A nanobody against the RNA-binding protein KhpA: sequence changes at a charged, mixed helix and strand surface

The nanobody considered here covers a face of KhpA, an RNA-binding protein from an unclassified member of the Elusimicrobiota, that is built from two kinds of structure. On one side are helical residues K2, E3, C6, Y7, N10, R16 and E17; on the other is a strand running from E20 to E25, joined to them through A19 in a loop. The surface is rich in glutamate, with K2 and R16 as its positive points, and C6, Y7, I21 and Y23 offer less polar patches between the charges. Structures and outcomes alike are computed, not measured: the effect of each sequence change is inferred from a model's prediction of the complex.

The target sequence is: MKEAMCYLLNNLLEKREQAEIEYEEQGSISRFKIKVDPADRGKIIGKDGKIIRSLRNIFSIVGRKNNKKVFIEIV

The starting nanobody is: QVQLVESGGGLVQAEGSLRLSCLVSGDIRNIVYMGWYRQAPGKQREFVARIYDGGGTLYADSVRGRFTISKDNSKKTLYLQMGSLQPEDTAVYYCRLGSSRPYWGQGTQVTVSS

Backbone model:
């Protein structure tokens, strides 16, 4: 999951060095906190929230296969 | 819970090489990336290089081609191989982790004489 998230963000963001990806696993819960340069927020949210919704859906599916509930927060 | 100790800094002549190490102690399960930053006298701390848990790397334009970031997971150690060093590379170099929160080392001085 971490590797997939990093791959996606590195291909989506312009100012990659400004991105912070925090990850914590506690039992069956996996939490991502993603902070990006203000200029990149629109890229991760997408029009009408389509990008962030897709990210949440993909990681929810991957998490379920590993018995994890995945939460993604854009800071 | 996580501690970072840098080593390998020192004085080196221009065009020389130096390898920095960062030993990571504690729980590494949440690490997303490890990286190097540097701060020259009178300047803001700046990004140097980052290696992601999956092995992908990112370099600042000013060091690309001269510096190589790498890691040894069995030794919990991050490396920065610095080549073709110039006086403008003089700075305190800091190890940083992206994890459940940011972690920083105390820094190691690198001084490049002309």
């Amino acid at each position: 999951m971490k590797e997939a998230m990093c791959y996606l963000l590195n291909n989506l963001l312009e100012k990659r060095e400004q991105a912070e990806i925090e990850y914590e696993e506690q039992g069956s819960i996996s939490r991502f906190k993603i902070k990006v340069d203000p200029a990149d927020r629109g890229k991760i949210i997408g029009k009408d929230g389509k990008i962030i919704r897709s990210l949440r859906n993909i990681f929810s599916i991957v998490g379920r296969k590993n018995n994890k509930k995945v939460f993604i927060e854009i800071v | 819970q996580v501690q970072l100790v840098e080593s390998g800094g020192g004085l080196v002549q221009a065009e020389g090489s130096l390898r920095l190490s960062c030993l990571v102690s504690g729980d590494i399960r949440n690490i997303v990336y490890m990286g190097w930053y540097r701060q020259a006298p009178g300047k803001q701390r700046e990004f140097v290089a980052r290696i992601y848990d999956g092995g992908g790397t990112l370099y600042a334009d000013s060091v690309r081609g001269r510096f190589t970031i790498s890691k040894d997971n069995s030794k919990k150690t991050l490396y920065l191989q610095m080549g073709s060093l110039q006086p403008e590379d003089t700075a305190v170099y800091y190890c940083r982790l992206g994890s459940s929160r940011p972690y920083w080392g105390q820094g190691t001085q690198v001084t490049v004489s002309s």

Residues are numbered sequentially along each chain, not by an antibody scheme. In the starting nanobody, CDR1 lies near target K2, I21, Y23 and E25. CDR2 reaches the helices, with Y52 on C6 and N10, D53 in a salt bridge with K2, and L58 on R16 and E17. CDR3 runs beside the strand. R50 and R96 both form salt bridges with target E20. Each design below is compared with the parent sequence, the best design up to that point.

The first design carries S99Y and S100D, both in CDR3. In the parent sequence, S99 and S100 each pair backbone to backbone with target Y23, and S100 also packs against target E24. The design is predicted to bind much worse, and the parent sequence is kept. The model settles on no reliable placement for Y99 or D100, so no new contacts can be read. An acidic D100 near E24 would probably meet charge repulsion, though the two substitutions cannot be separated.

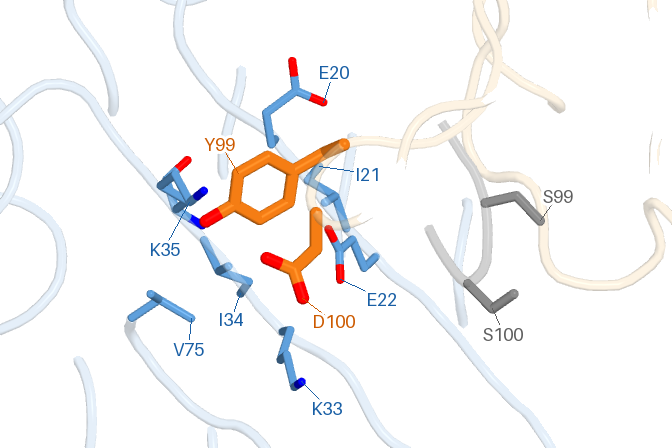
Close-up of S99Y and S100D laid onto the earlier design's pose, near target E20, E22 and K35, with the old side chains gray, the new ones orange and the target's residues blue. In every panel, a dashed line is a polar contact in that particular model; the description keeps to bonds found in a majority of the models.

The next design combines Y52D and G54S in CDR2. Y52 packs on target C6 and N10 and hydrogen-bonds to N10, while G54 only grazes target E3. This design is predicted to bind better and becomes the parent sequence. D52 keeps the hydrogen bond to N10 and the contact with C6; S54 packs on E3, C6 and Y7 and adds its own hydrogen bond to N10. A likely contribution is the small polar side chain at 54, where glycine had none to offer, but the pair was tried only together.

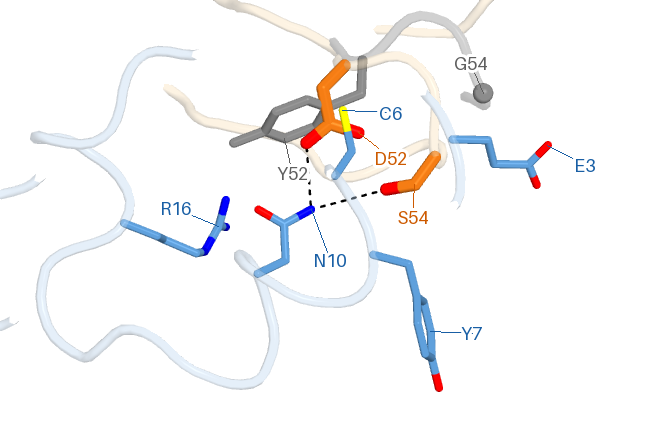
Close-up of Y52D and G54S beside target E3, C6, Y7, N10 and R16.

D52E and S54T then alter the same two positions. In the parent sequence, D52 touches target C6 and N10, and S54 touches E3, C6, Y7 and N10, with a hydrogen bond from each to N10. The design is predicted to bind much worse and is set aside. Neither new residue has a dependable modelled position. Charge is retained at 52 and a hydroxyl at 54, so the added size may matter, but no contacts are available to show how.

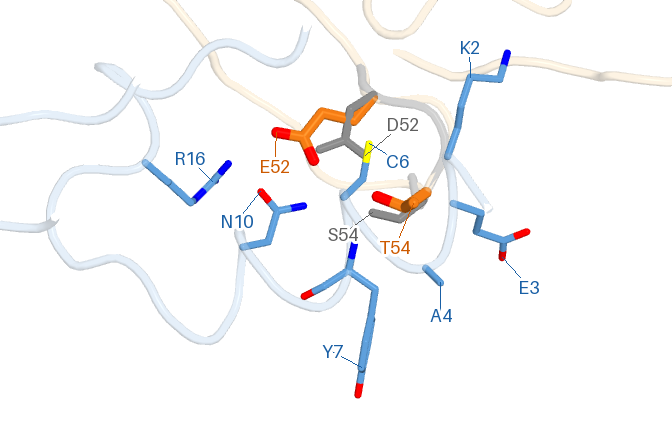
Close-up of D52E and S54T laid onto the earlier design's pose, near target E3, C6, Y7 and N10.

The following design pairs N30V in CDR1 with S100L in CDR3. N30 packs on target E24 and its side chain hydrogen-bonds to the backbone of E25; S100 hydrogen-bonds to target E22 through both backbone and side chain. The predicted binding is much worse, so the parent sequence stands. V30 packs on Y23 and E24, and L100 keeps its backbone bond while packing on E22 and K33. Both side-chain hydrogen bonds are gone, a plausible cost of placing hydrophobic residues against a polar strand.

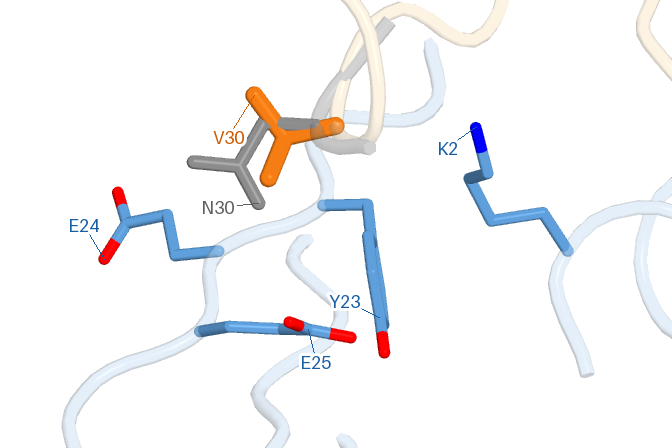
Close-up of N30V near target Y23, E24 and E25.

T57W in CDR2 and S99H in CDR3 come next. T57 makes a backbone hydrogen bond to target R16; S99 packs on target E20 and E22, and its side chain bonds to the backbone of I21. Together the substitutions are predicted to bind worse, and they are not carried forward. W57 keeps the backbone bond but gains no listed contact from its large ring. H99 exchanges the bond to I21 for one to E20 and still packs on E20 and E22. These contacts do not clearly account for the loss.

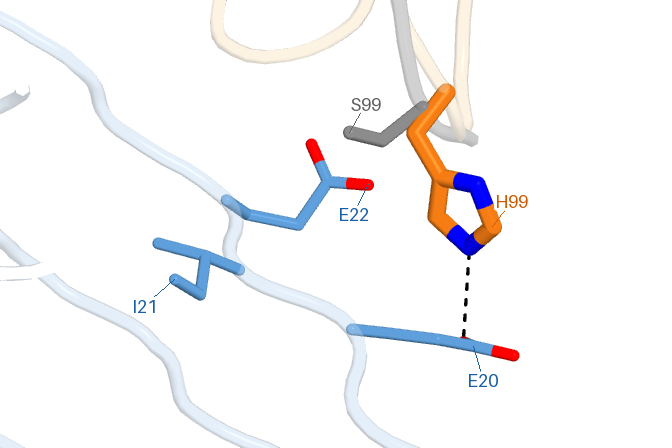
Close-up of S99H near target E20, I21 and E22.

Another design introduces two tyrosines, D53Y in CDR2 and S99Y in CDR3. D53 packs on target K2 and its side chain hydrogen-bonds to the backbone of E3, while S99 has the strand contacts just described. The result is predicted to bind much worse, leaving the parent sequence in place. Y53 packs on K2 and E3 without the hydrogen bond. Y99 bonds to E20 but no longer reaches E22 or the backbone of I21, perhaps because the bulky ring cannot sit where serine did.

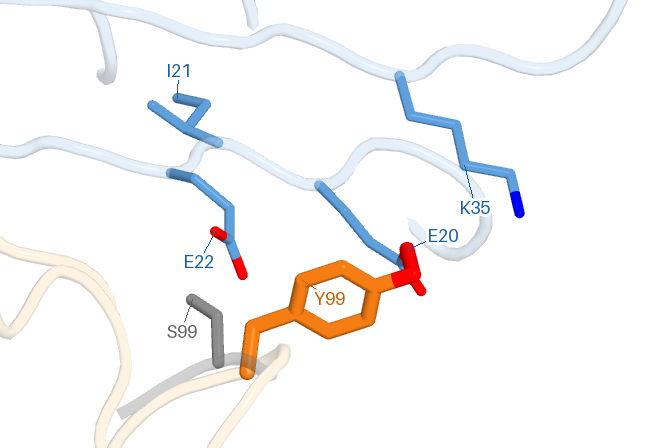
Close-up of S99Y near target E20, I21, E22 and K35.

D53I is next combined with G56S, also in CDR2. D53 again contributes its packing on target K2 and its bond to the backbone of E3; G56 comes close to target N10 without a firm contact. The design is predicted to bind worse and is dropped. I53 packs on K2, E3 and C6, and S56 hydrogen-bonds to R16, yet the neighbouring S54 loses its packing on E3 and C6, and I31 loses its backbone bond to K2. The new contacts may come at the expense of these older ones.

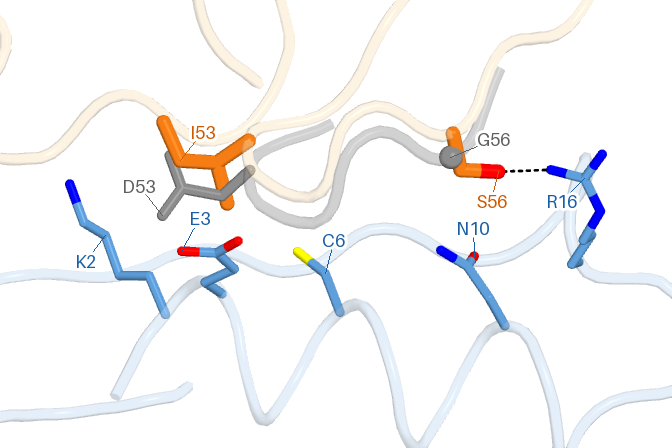
Close-up of D53I and G56S near target K2, E3, C6, N10 and R16.

In the design with D53S and S100H, the parent residues are D53, on target K2 and E3, and S100, doubly hydrogen-bonded to target E22. It is predicted to bind about as well as the parent sequence, which is therefore retained. S53 still packs on K2 and E3 but loses the bond to the backbone of E3. H100 packs on E22 and keeps a side-chain hydrogen bond there, without the backbone one. The negative charge at 53 may thus be dispensable, unless a gain at 100 hides its loss.

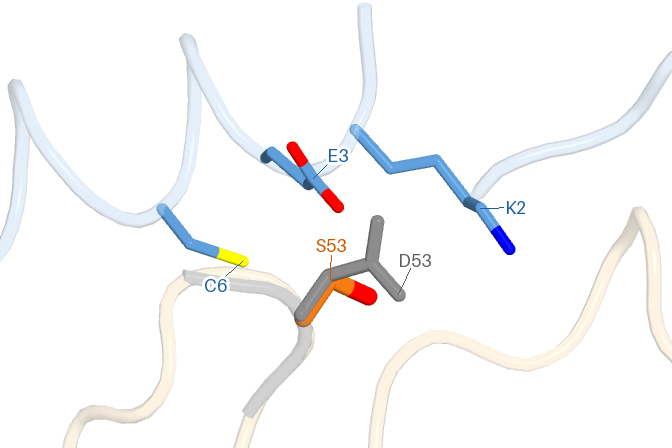
Close-up of D53S near target K2, E3 and C6.

R50K and S54D follow, both in CDR2. R50 now lies near target R16 and A19 with little direct contact, whereas S54 packs on E3, C6 and Y7 and hydrogen-bonds to N10. The pair is predicted to bind much worse and is rejected. Neither K50 nor D54 can be placed with confidence. Repulsion between an acidic D54 and target E3 is one possible cause, but R50K changes at the same time.

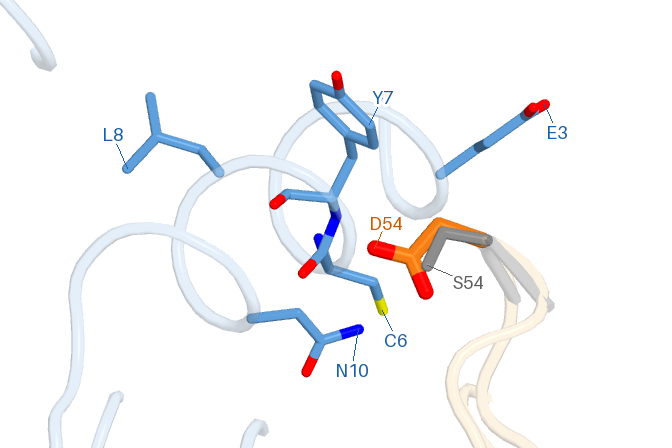
Close-up of S54D laid onto the earlier design's pose, near target E3, C6, Y7 and N10.

The design with I31E and D52I spans CDR1 and CDR2. I31 offers a backbone hydrogen bond to target K2, and D52 packs on C6 and hydrogen-bonds to N10. The prediction is much worse binding, and the parent sequence is unchanged. The model gives no trustworthy position for either new residue. An isoleucine side chain cannot replace the hydrogen bond from D52 to N10, which may be part of the reason.

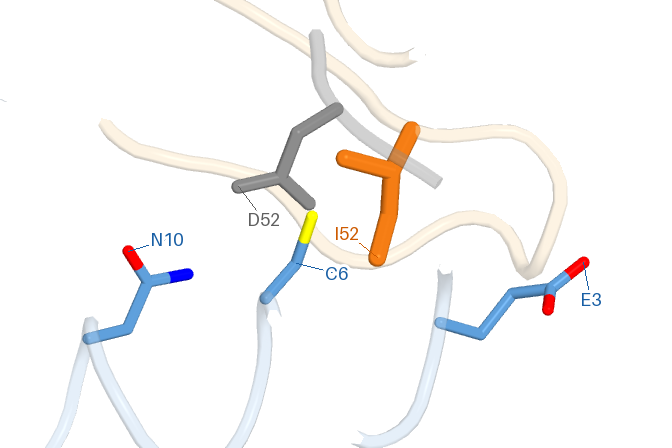
Close-up of D52I near target E3, C6 and N10.

V32Y in CDR1 is then tried with G56Q in CDR2. V32 packs on target I21, and G56 sits close to N10 without gripping it. This combination is predicted to bind much worse and goes no further. Once more the new side chains lack a confident modelled pose. Both are considerably larger than the residues they replace, so crowding is possible, though it is not shown.

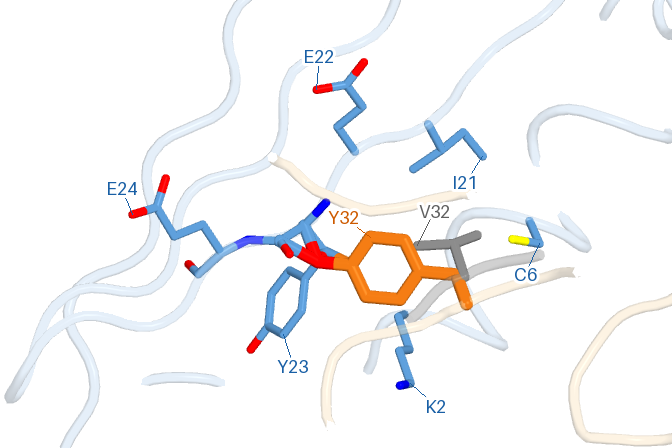
Close-up of V32Y near target K2, C6, I21, Y23 and E24.

Y33M in CDR1 is combined with S54G in CDR2. Y33 packs on target E20 and I21, and its side chain hydrogen-bonds to the backbone of I21; S54 has its contacts with E3, C6, Y7 and N10. The design is predicted to bind much worse, so neither substitution is kept. M33 packs only on I21, and G54 merely skims E3 and C6. R50 and D53 pick up polar contacts with the target, but these seem not to compensate for the two lost side-chain hydrogen bonds.

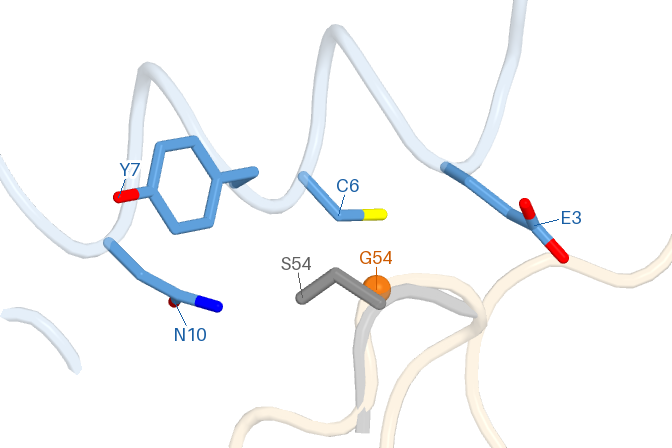
Close-up of S54G near target E3, C6, Y7 and N10.

S54T returns in a different pairing, with S99G in CDR3. The parent serines hold target N10 and the backbone of I21, respectively, by hydrogen bonds, and both pack on neighbouring target residues. Predicted binding is again much worse, and the parent sequence remains. T54 packs only on E3, and G99 has just a backbone hydrogen bond to E20. Losing both side-chain hydrogen bonds probably hurts, while N30, I31 and Y33 also give up bonds to the target.

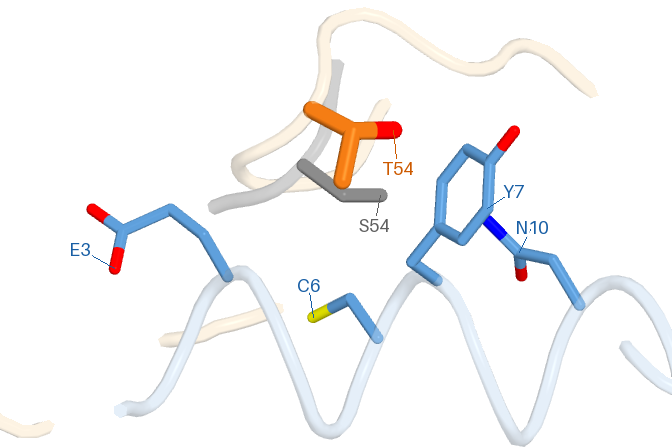
Close-up of S54T near target E3, C6, Y7 and N10.

Next come R29H in CDR1 and S54Y in CDR2. R29 makes a backbone hydrogen bond to target K2, and S54 packs on E3, C6 and Y7 while bonding to N10. The design is predicted to bind worse and is discarded. H29 preserves the backbone bond and packs on E25. Y54 keeps all three packing contacts but not the hydrogen bond to N10, whose absence may explain some of the decline.

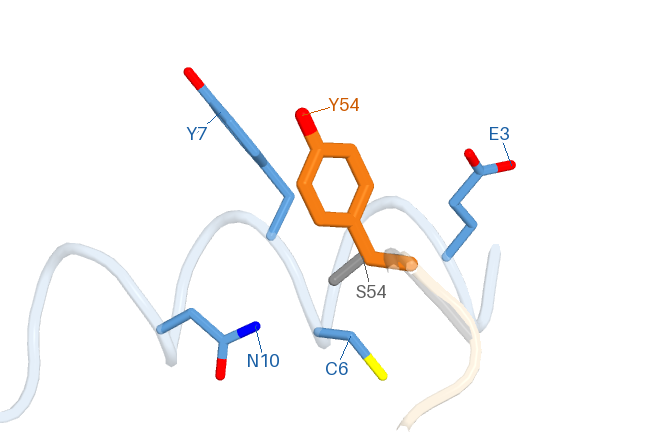
Close-up of S54Y near target E3, C6, Y7 and N10.

V32I in CDR1 and D53M in CDR2 form the next pair. V32 packs on target I21; D53 packs on K2 and hydrogen-bonds to the backbone of E3. This design is predicted to bind better and replaces the parent sequence. I32 packs on K2, I21 and Y23, and M53 stays packed on K2 and E3 although its hydrogen bond is lost, as is the backbone bond from I31 to K2. The slightly larger hydrophobic side chain at 32 probably helps by covering more of the target, but the share of each substitution is unknown.

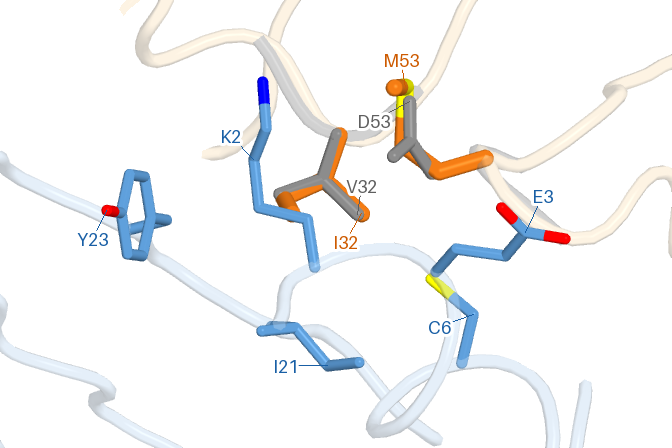
Close-up of V32I and D53M near target K2, E3, C6, I21 and Y23.

With I32 and M53 now in place, D52K and L58Q are introduced in CDR2. D52 packs on target C6 and hydrogen-bonds to N10, while L58 packs on R16 and E17. The design is predicted to bind much worse and is not adopted. Neither K52 nor Q58 has a reliable predicted placement. The charge at 52 is reversed and a hydrophobic residue is lost at 58, but the contacts cannot show which change matters.

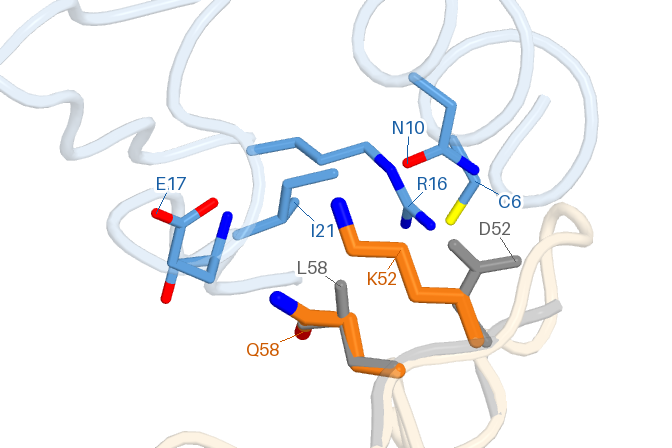
Close-up of D52K and L58Q laid onto the earlier design's pose, near target C6, N10, R16 and E17.

L58Q also appears with S99Y. L58 rests on target R16 and E17; S99 packs on E20 and E22 and bonds to the backbone of I21. Predicted binding is much worse, and the parent sequence carries on. Q58 keeps both packing contacts and adds a hydrogen bond to the backbone of R16, while Y99 packs only on E20. N30 also loses its bond to the backbone of E25. The poorer strand contacts may outweigh the gain at 58, though the pairing leaves this open.

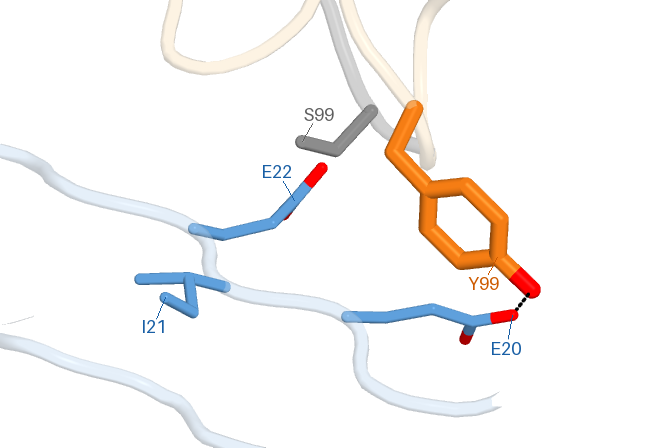
Close-up of S99Y near target E20, I21 and E22.

G56D and L58Y are tried together in CDR2. G56 approaches target N10 without settling on it, and L58 packs on R16 and E17. The pair is predicted to bind much worse and is left out. No confident pose is available for D56 or Y58. Both substitutions add bulk, which this edge of the interface may not accommodate, but contacts that would test the idea are missing.

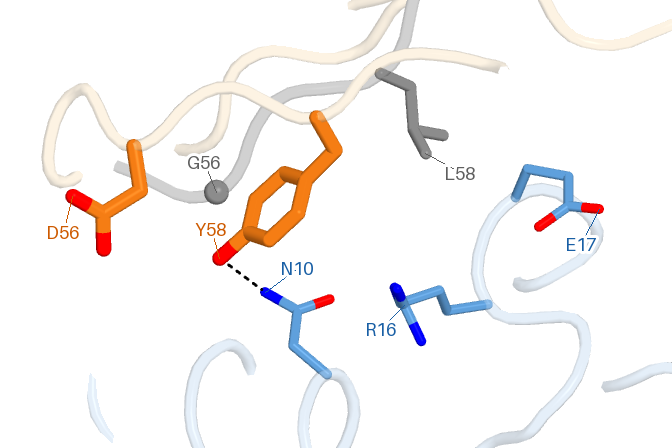
Close-up of G56D and L58Y near target N10, R16 and E17.

A further design joins N30M in CDR1 to S54H in CDR2. N30 packs on target Y23 and E24 and its side chain hydrogen-bonds to the backbone of E25; S54 has its packing on E3, C6 and Y7 and its bond to N10. The design is predicted to bind much worse, and the parent sequence is retained. The modelled positions of M30 and H54 are too uncertain to interpret. Methionine, like the valine tried earlier at 30, cannot supply asparagine's side-chain hydrogen bond, which may contribute.

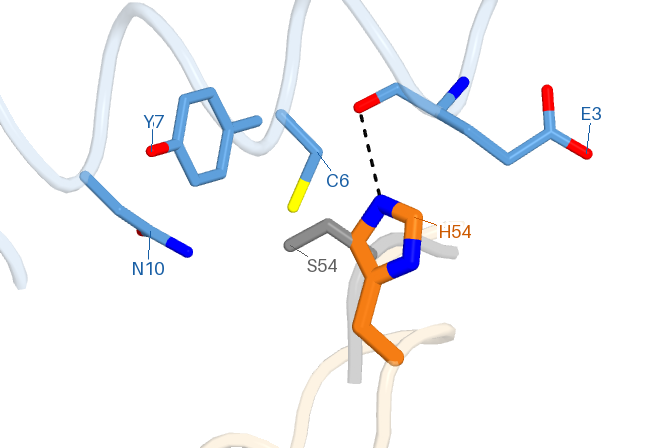
Close-up of S54H near target E3, C6, Y7 and N10.

The best design overall is therefore the one with V32I and D53M added to Y52D and G54S, and it is predicted to bind better than the starting nanobody.

The final sequence is: QVQLVESGGGLVQAEGSLRLSCLVSGDIRNIIYMGWYRQAPGKQREFVARIDMSGGTLYADSVRGRFTISKDNSKKTLYLQMGSLQPEDTAVYYCRLGSSRPYWGQGTQVTVSS

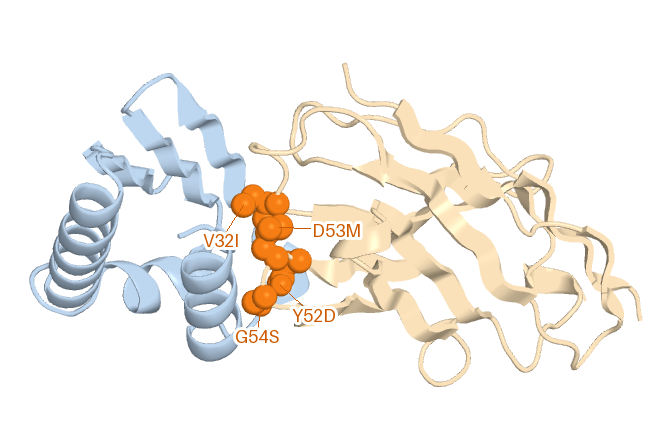
The whole final complex, with the target pale blue, the binder pale orange and the side chains that differ from the start shown as orange spheres.

Taken together, the predictions favor a binder that meets the helices of KhpA with small, polar CDR2 residues. D52 and S54 both hydrogen-bond to target N10, and every later replacement at either position comes with a predicted loss. Threonine, aspartate, glycine, tyrosine and histidine all fail to improve on serine at 54, although each was tested alongside another change. Position 53 is more tolerant: serine accompanies an unchanged prediction and methionine an improved one, while isoleucine and tyrosine appear in weaker designs. Packing on K2 and E3 seems sufficient there without a negative charge.

Beside the strand, the predictions favor a medium-sized hydrophobic residue at 32, where isoleucine covers K2, I21 and Y23, and an asparagine at 30 that can bond to the backbone of E25. Y33 is best left alone on present evidence. In CDR3, serine at 99 suits the strip from E20 to E22 better than tyrosine, histidine or glycine in the combinations tried. Position 100 appears to want a polar side chain without negative charge: serine serves, histidine may be tolerated, and aspartate and leucine occur only in much weaker designs.

At the R16 and E17 edge, L58 is the safest choice, though glutamine's contacts look reasonable and its cost is unproven. Serine, glutamine and aspartate at 56 bring no predicted benefit over glycine. The main things to avoid are added acids facing the target's glutamates, bulky side chains in the close-fitting parts of CDR2 and CDR3, and the exchange of a hydrogen-bonding residue for one that only packs, unless, as may be the case at 53, the packing suffices. Because the substitutions were always made in pairs, these preferences remain provisional until each is tested alone.